The target is a DUF4248 domain-containing protein from Bacteroidales, and the binder is a 64-residue minibinder.

Target sequence: MYTNVHSANNYQANLSNRSYGFKELAVLYFPNIAPASASIRLKQWIKDDVELLGSLEETNYHLSNRILTPKQRDLITTTFGSPF

Starting binder sequence: QSREEMLYELLRPMRNRFAEYARLRREGREEEAERILARMARIFAKEAGMSEEEAKAWIRRQAQ

The predicted pose of the binder on its target:
């Protein structure tokens, strides 16, 4: 089975099959600012990447969502790189 | 804090995407590298207050 081992990143394996908090992900990208500020900045990144925003919208994502599905999380981390 | 230090701090959150860009360049996979660069530069340009072309040039220099 090849589907879930494209990277040797053990952190990715721990997160791949659960819903994920948007703020939780944002803090990983911006660990040195307040969580609310991190969330705002990651939302701005998403808005500024038209292709990503379009892909997310196809999954019924809205910028007000607090929770990301695994697919939505993977779209974000594939676009900006792993935050680890 | 200098402008160059501010620009490095703006790139830091995308450091793993930047590393992939740099690796693809070393491997001669230029088309793939440029697609990554264009997407990073769009974000970077808006945050840094520069054009996308200026952002691409700055990011390319960091990979040398």
């Amino acid at each position: 089975m090849y589907t879930n081992v494209h990277s040797a990143n053990n952190y990715q394996a721990n997160l791949s099959n659960r819903s994920y908090g948007f703020k939780e992900l944002a803090v990983l990208y911006f660990p040195n600012i307040a969580p609310a500020s991190a969330s705002i900045r990651l939302k701005q990144w998403i808005k500024d990447d038209v292709e990503l925003l379009g892909s997310l919208e196809e999954t019924n994502y809205h910028l007000s969502n607090r929770i990301l599905t695994p697919k939505q999380r993977d779209l974000i981390t594939t676009t900006f790189g792993s935050p680890f | 804090q200098s402008r160059e230090e501010m620009l490095y701090e703006l790139l830091r959150p995308m450091r793993n995407r930047f590393a992939e860009y740099a690796r693809l360049r070393r491997e001669g996979r230029e088309e793939e590298a440029e697609r990554i660069l264009a997407r990073m530069a769009r974000i970077f340009a808006k945050e840094a207050g520069m054009s996308e072309e200026e952002a691409k040039a700055w990011i390319r220099r960091q990979a040398q």

The binding site combines target helices with the loop at the chain's end. W45 and F80 offer aromatic surface, with F30 nearby. D48, D49 and E51 supply negative charge, R41 supplies positive charge, and the loop from G81 to F84 exposes backbone that can accept or donate hydrogen bonds.

Two binder helices cover this site. On helix 1, P13 and M14 pack against W45, while R15, N16 and R17 reach the backbone of the target's final residues. On helix 2, I43 packs on W45 and F80, R39 and K46 pair with acids, and E47 pairs with R41.

Nothing here was measured: the structures and the effects on binding are all computed. Each variant is compared with the reference, the best design up to that point, which at first is the starting design.

## P13L with E47D

This variant carried two mutations, P13L on helix 1 and E47D on helix 2. Computed binding went far down, and the starting design stayed the reference. P13 had packed on target F30 and W45, while E47 had formed a salt bridge with R41 and a hydrogen bond to W45. The model gave no reliable placement for the variant, so its new contacts cannot be read. Aspartate keeps the charge of glutamate but is shorter, which may have weakened the reach to R41. The pair does not show which mutation did the harm.

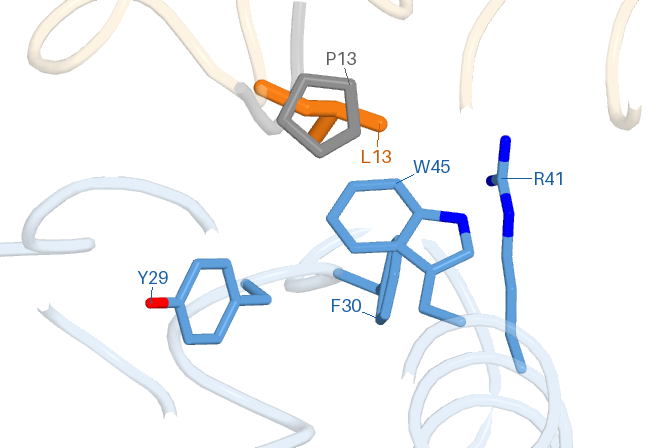
P13L beside target residues Y29, F30, R41 and W45, with the old side chain in gray, the new one in orange and the target in blue. Dashes in these pictures mark polar contacts in a single prediction; the text goes by what most predictions agree on, which may be fewer bonds.

## K46R

Here a single mutation, K46R, exchanged one positive side chain for another on helix 2. The variant scored below the reference in the predictions, so the starting design was kept. K46 had packed on target D48 and formed a salt bridge with it, and R46 did both as well. Elsewhere, binder M14 gained packing on F80. None of these contacts accounts for the drop. Keeping the charge and the visible partner was not enough to keep the predicted binding.

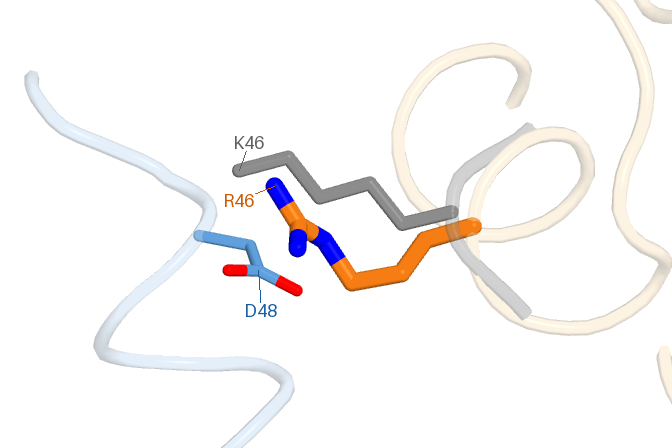
K46R beside target residue D48.

## P13L with K46R

P13L returned, now paired with K46R. The variant scored far below the reference in the computation, and the starting design again carried forward. P13's packing on F30 and W45 and K46's salt bridge with D48 were the contacts at stake, but the variant had no trustworthy pose in which to look for them. Leucine is nonpolar and arginine keeps the positive charge, so simple chemistry does not explain so large a fall. K46R alone had cost less, which points to P13L, or to the combination, as the source of the extra loss in this background.

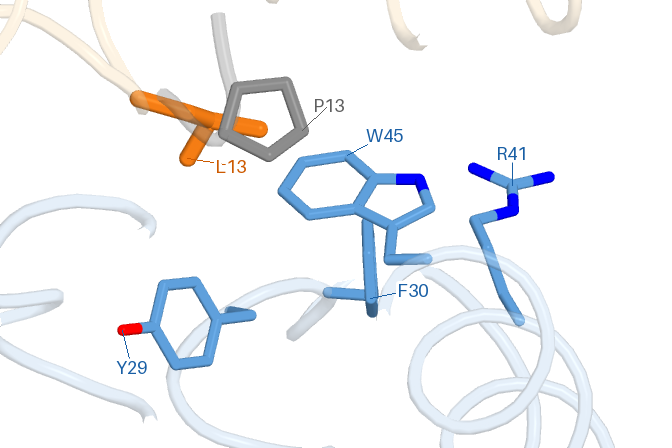
P13L, from the variant that also carries K46R, beside target residues Y29, F30, R41 and W45.

## N16Q

The mutation N16Q lengthened a polar side chain on helix 1 while keeping its amide group. Computed binding dropped far down, leaving the reference unchanged. In the reference, the N16 side chain hydrogen-bonded to the backbone of target S82 and F84. With Q16 the model was not confident where the binder sat. Since the amide is the same, a likely reason is size: the longer side chain may not suit the space beside the target's terminal loop.

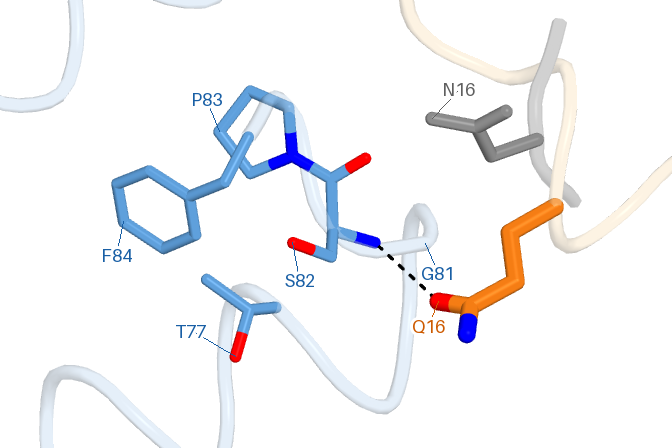
N16Q beside target residues T77, G81, S82, P83 and F84.

## I43E

On helix 2, I43E replaced a nonpolar side chain with a negatively charged one. The variant scored far below the reference by prediction, and the starting design remained in place. I43 had packed on target W45 and F80, two aromatic residues. No dependable pose emerged for E43. The probable reason is polarity: a charged group is costly to bury against aromatic surface, and the acids D48 and D49 nearby would not welcome more negative charge.

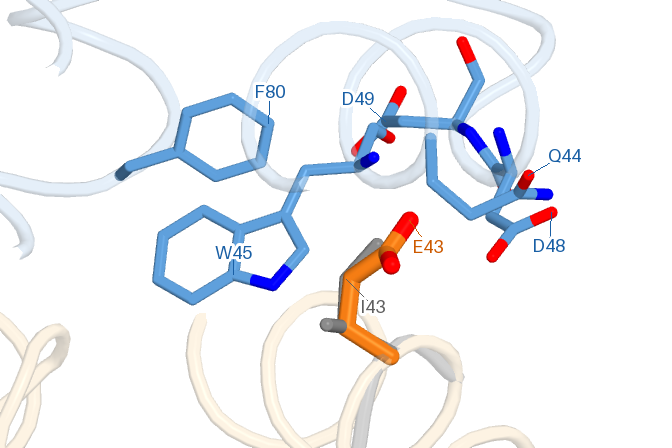
I43E, laid onto the earlier design's pose, beside target residues Q44, W45, D48, D49 and F80.

## R39H

R39H put a smaller, aromatic and still polar side chain on helix 2. Its computed binding went down, though not drastically, and the reference did not change. R39 had formed salt bridges with target D49 and E51 and packed on E51. H39 instead made a hydrogen bond to D49 and packed on T79 and F80. The contact with E51 was gone, so the new packing came at the price of charge pairing. That trade is a plausible reason for the loss, though the contacts alone do not prove it.

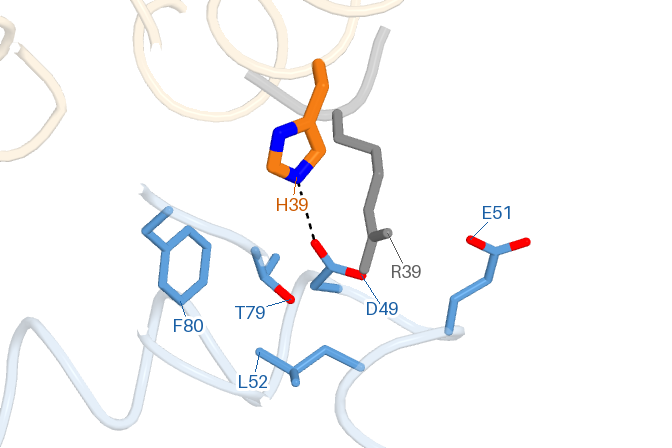
R39H beside target residues D49, E51, L52, T79 and F80.

## R15M

The mutation R15M removed a positive charge from helix 1 and left a flexible, nonpolar side chain. Predicted binding fell far below the reference, which was retained. The R15 side chain had hydrogen-bonded to the backbone of target P83. Methionine cannot make that kind of hydrogen bond, which probably matters beside exposed loop backbone. The variant's own pose was too uncertain to show what M15 did instead.

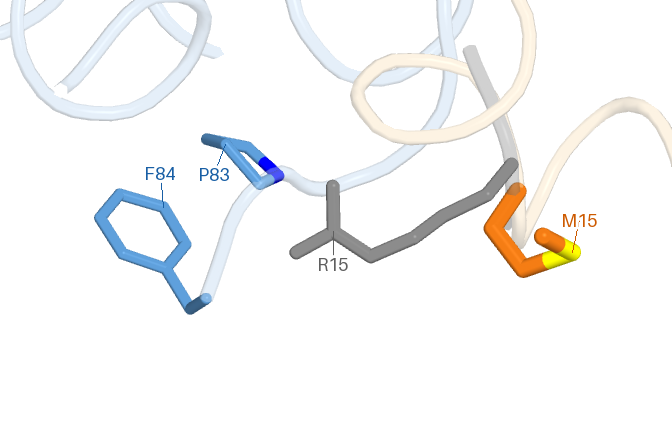
R15M beside target residues P83 and F84.

## P13W

With P13W, a compact residue on helix 1 gave way to the largest aromatic one. This variant, too, scored far below the reference in the modelling, and the starting design stayed on. P13 had packed on target F30 and W45. Tryptophan might be expected to enjoy aromatic neighbors, yet no clear placement was found for it. Size is the likeliest obstacle: the bulky ring may not fit where proline did.

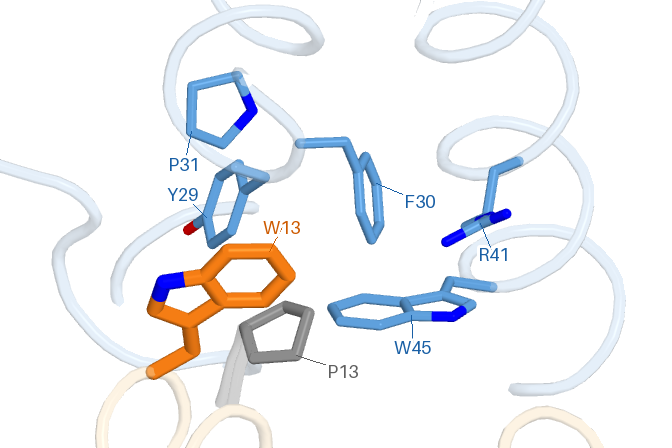
P13W beside target residues Y29, F30, P31, R41 and W45.

## R39M

R39M swapped the positive side chain on helix 2 for a flexible, nonpolar one. Computed binding went far up, and this variant became the new reference. The salt bridges of R39 with target D49 and E51 disappeared, and M39 packed on T79 and F80. Elsewhere, binder R17 gained a hydrogen bond to the backbone of T78, and K46 gained packing on Q44.

H39 had also packed on T79 and F80 but scored lower than arginine, so packing there is not the whole story. A fair inference is that a fully nonpolar side chain suits this spot better than a polar ring.

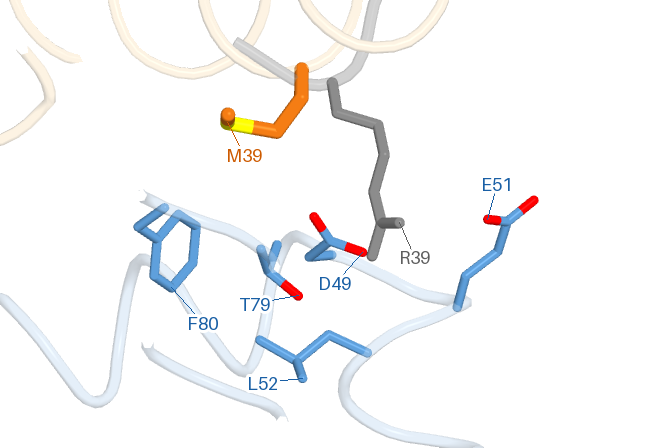
R39M beside target residues D49, E51, L52, T79 and F80.

## L10H with R12Y

Two mutations on helix 1 were tested together on the M39 design: L10H and R12Y. The variant scored below the reference in the predictions, so the M39 design was kept. L10 had only grazed target R41, as H10 did, and position 12 had no lasting contact before or after. The visible changes lay elsewhere. R42 gained a hydrogen bond to the backbone of D48, while P13 lost packing on Y29, R15 lost its hydrogen bond to the backbone of F84, and K46 lost packing on Q44. These losses fit the lower prediction but do not say which mutation caused them.

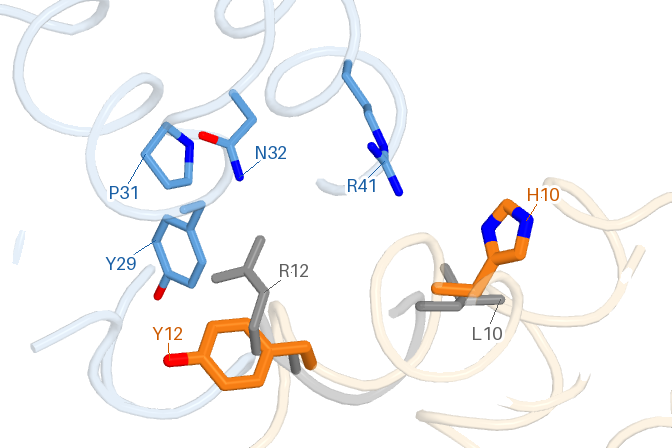
L10H and R12Y beside target residues Y29, P31, N32 and R41.

## M14W with R15W

M14W and R15W placed two large aromatic side chains next to each other on helix 1. Computed binding went far down, and the M39 design remained the reference. M14 had packed on target W45, and the R15 side chain had hydrogen-bonded to the backbone of P83 and F84. The model could not place the double variant with confidence. Added bulk at both positions, together with the lost charge at 15, may explain the result, but the two effects cannot be separated.

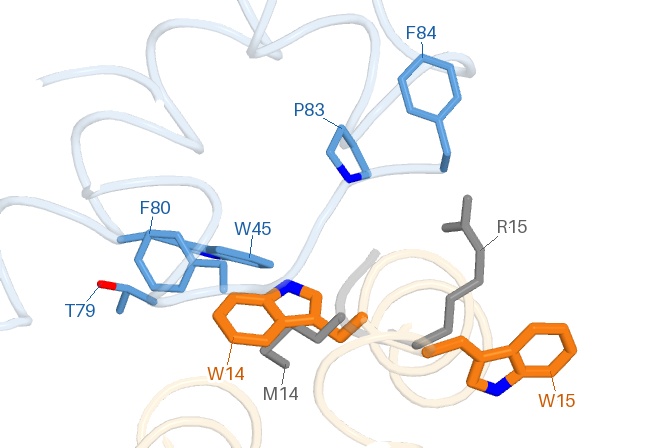
M14W and R15W, laid onto the earlier design's pose, beside target residues W45, T79, F80, P83 and F84.

## N16L with E47Y

This variant joined N16L on helix 1 to E47Y on helix 2. It scored far below the reference by computation, and nothing was carried forward. The N16 side chain had hydrogen-bonded to the backbone of target S82 and F84. E47 had paired with R41 and had both hydrogen-bonded to and packed on W45. Leucine cannot make N16's hydrogen bonds, and tyrosine lacks the negative charge that E47 offered R41. Either loss could matter, and the uncertain pose leaves their shares open.

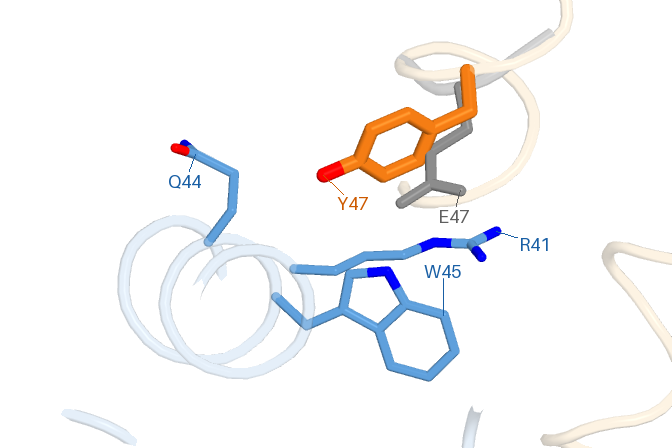
E47Y, laid onto the earlier design's pose, beside target residues R41, Q44 and W45.

## K46H with E47Q

Two neighbors on helix 2 changed at once, through K46H and E47Q. Predicted binding went far down, and the M39 design held its place. K46 had packed on target Q44 and D48 and formed a salt bridge with D48. E47 had a salt bridge with R41, plus a hydrogen bond and packing with W45. Glutamine is close to glutamate in size but neutral, so it cannot keep the salt bridge with R41. That is a reasonable suspect, not a verdict, because K46H came with it and the pose was unclear.

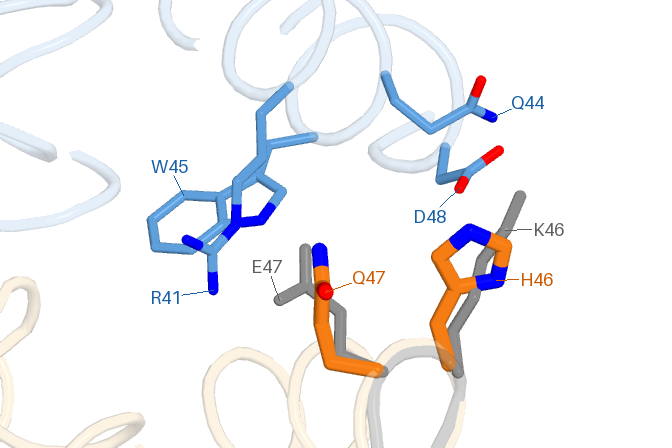
K46H and E47Q, laid onto the earlier design's pose, beside target residues R41, Q44, W45 and D48.

## Y8A

Y8A trimmed a large aromatic side chain on helix 1 to a small one. Computed binding stayed about level with the reference, which was not replaced. Neither Y8 nor A8 had a steady contact with the target, which fits the flat result. Binder K46 lost its packing on target Q44, evidently without much predicted cost.

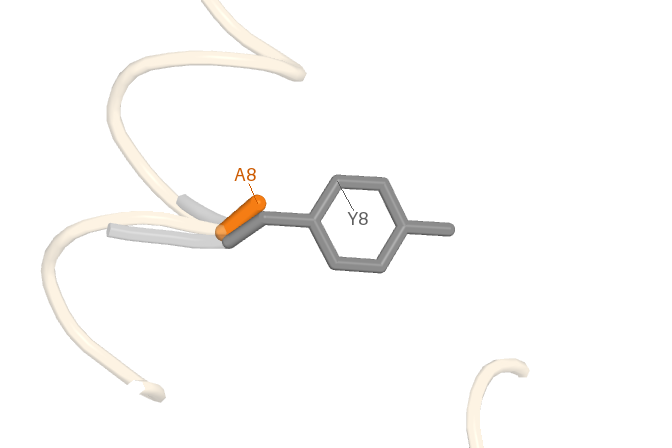
Y8A, with no target residue close enough to be drawn.

## R42E with I43K

On helix 2, R42E reversed a charge and I43K introduced one. The variant scored far below the reference in the model, and the M39 design stayed. R42 had lain at the edge of contact with target D48 and D49, while I43 had packed on W45 and F80. E42 would bring negative charge toward two acids, and K43 would set a charge against aromatic surface. Both are unfavorable on simple grounds, but with no confident pose their contributions cannot be divided.

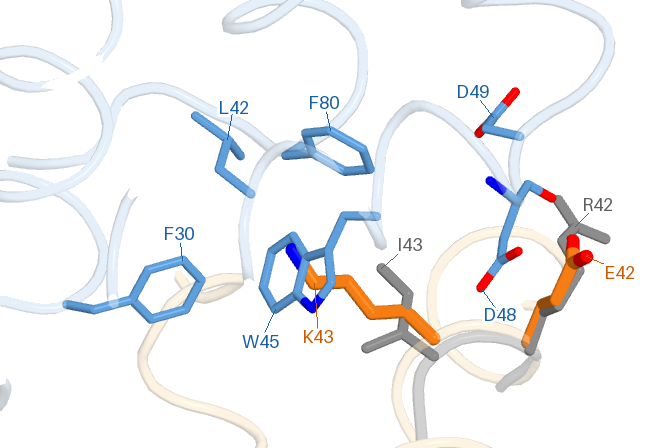
R42E and I43K, laid onto the earlier design's pose, beside target residues F30, L42, W45, D48, D49 and F80.

## P13L with K46R, on the M39 design

P13L and K46R were combined again, this time with M39 present. Computed binding went up, and the variant became the new reference. P13 had packed on target Y29, F30 and W45, whereas L13 packed on W45 alone. R46 kept the salt bridge with D48 but lost K46's packing on Q44 and D48.

The binder also shifted on the target. L10 now packed on W45, M14 packed on F80, and R15 formed a backbone-to-backbone hydrogen bond with F80. Side-chain hydrogen bonds from R15 to the backbone of P83 and F84, and from N16 to that of S82, were lost. The same pair had failed with R39, so its effect depends on position 39. The new contacts around W45 and F80 may be what pays for the losses, but neither mutation can claim the gain.

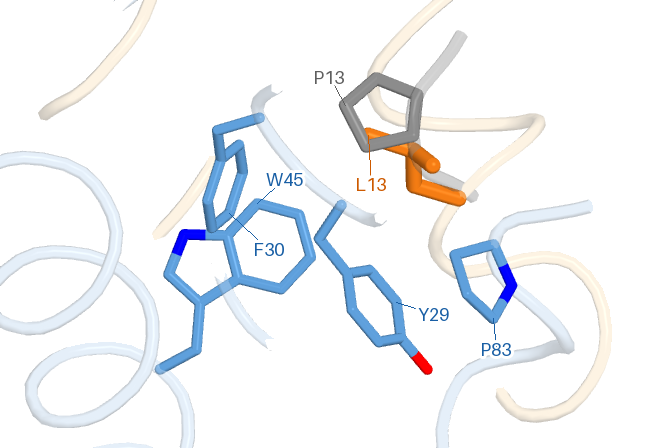
P13L, from the variant that also carries K46R, beside target residues Y29, F30, W45 and P83.

## M14V

M14V shortened a nonpolar side chain on helix 1. The variant scored far below the new reference in the predictions, so that reference was kept. M14 had packed on target W45 and F80. V14 still packed on W45 and gained a backbone-to-backbone hydrogen bond with F80, but its packing on F80 was gone. The pose shifted, and N16 lost packing on G81 and I43 on D48. Valine is nonpolar too, so the likely shortfall is size: it is too short to cover both aromatic residues.

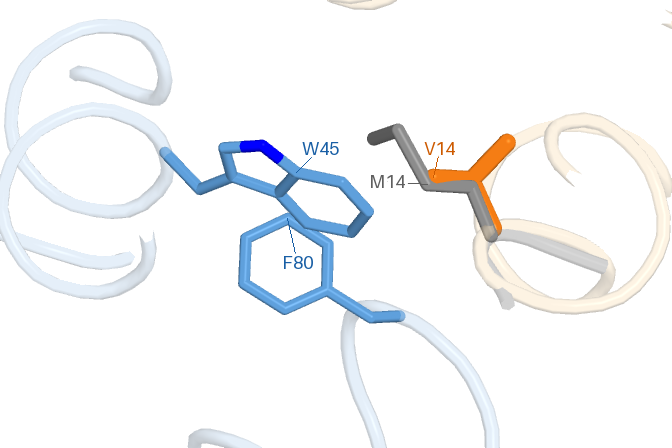
M14V beside target residues W45 and F80.

## E47R

The mutation E47R reversed the charge at a helix 2 position. Computed binding went far down, and the reference was unchanged. E47 had packed on target R41, formed a salt bridge with it and hydrogen-bonded to W45. R47 would face R41 with like charge, and repulsion is the natural inference. The variant had no well-defined pose to confirm it. This mutation came alone, so the predicted loss belongs to position 47.

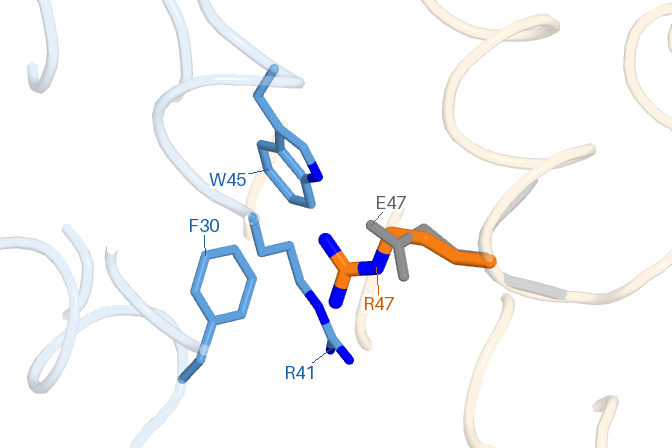
E47R, laid onto the earlier design's pose, beside target residues F30, R41 and W45.

## The final design

The best design overall carries R39M, P13L and K46R, and its computed binding is far above that of the starting design.

Final binder sequence: QSREEMLYELLRLMRNRFAEYARLRREGREEEAERILAMMARIFAREAGMSEEEAKAWIRRQAQ

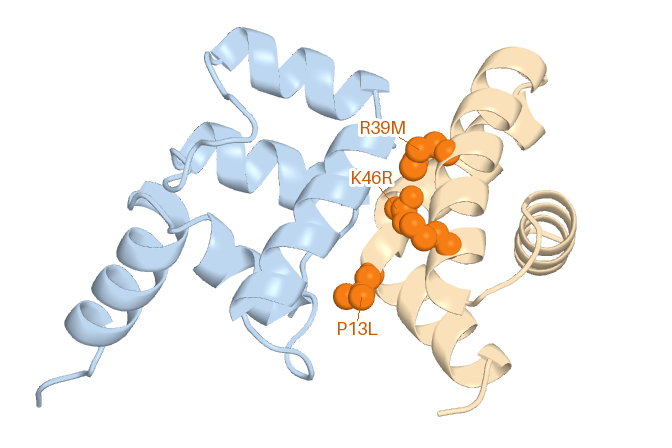
The whole final complex, with the target in pale blue, the binder in pale orange and the side chains that differ from the start as orange spheres.

## What this target wants from a binder

The predictions favor a nonpolar center facing target W45 and F80. In the final model L10, L13, M14 and I43 all pack on W45, and M14 reaches F80 as well. Position 14 favors methionine's length over valine. Position 43 should stay nonpolar, since glutamate failed alone and lysine failed alongside R42E. Position 13 depends on context: leucine was part of a gain only with M39 and R46 present, and tryptophan did badly.

Around that center, charge should match the target. E47 faces R41, and arginine there was strongly disfavored; aspartate, tyrosine and glutamine also failed, though always with a second mutation. A positive residue at 46 pairs with D48, but arginine helped only in company with L13 and M39. Position 39 is the exception near the acids, where methionine far outscored arginine and histidine did worse than either.

Near the target's terminal loop, the predictions favor keeping R15 and N16, whose side chains hydrogen-bond to target backbone. Methionine at 15 and glutamine at 16 were each costly. Position 8 looks free to vary, at least to alanine.

Things to avoid are charge against W45 and F80, like charge facing R41, and large aromatic residues forced into helix 1. A further caution is to retest a failed combination once its surroundings change, because the predicted effect of a mutation here can depend on its neighbors.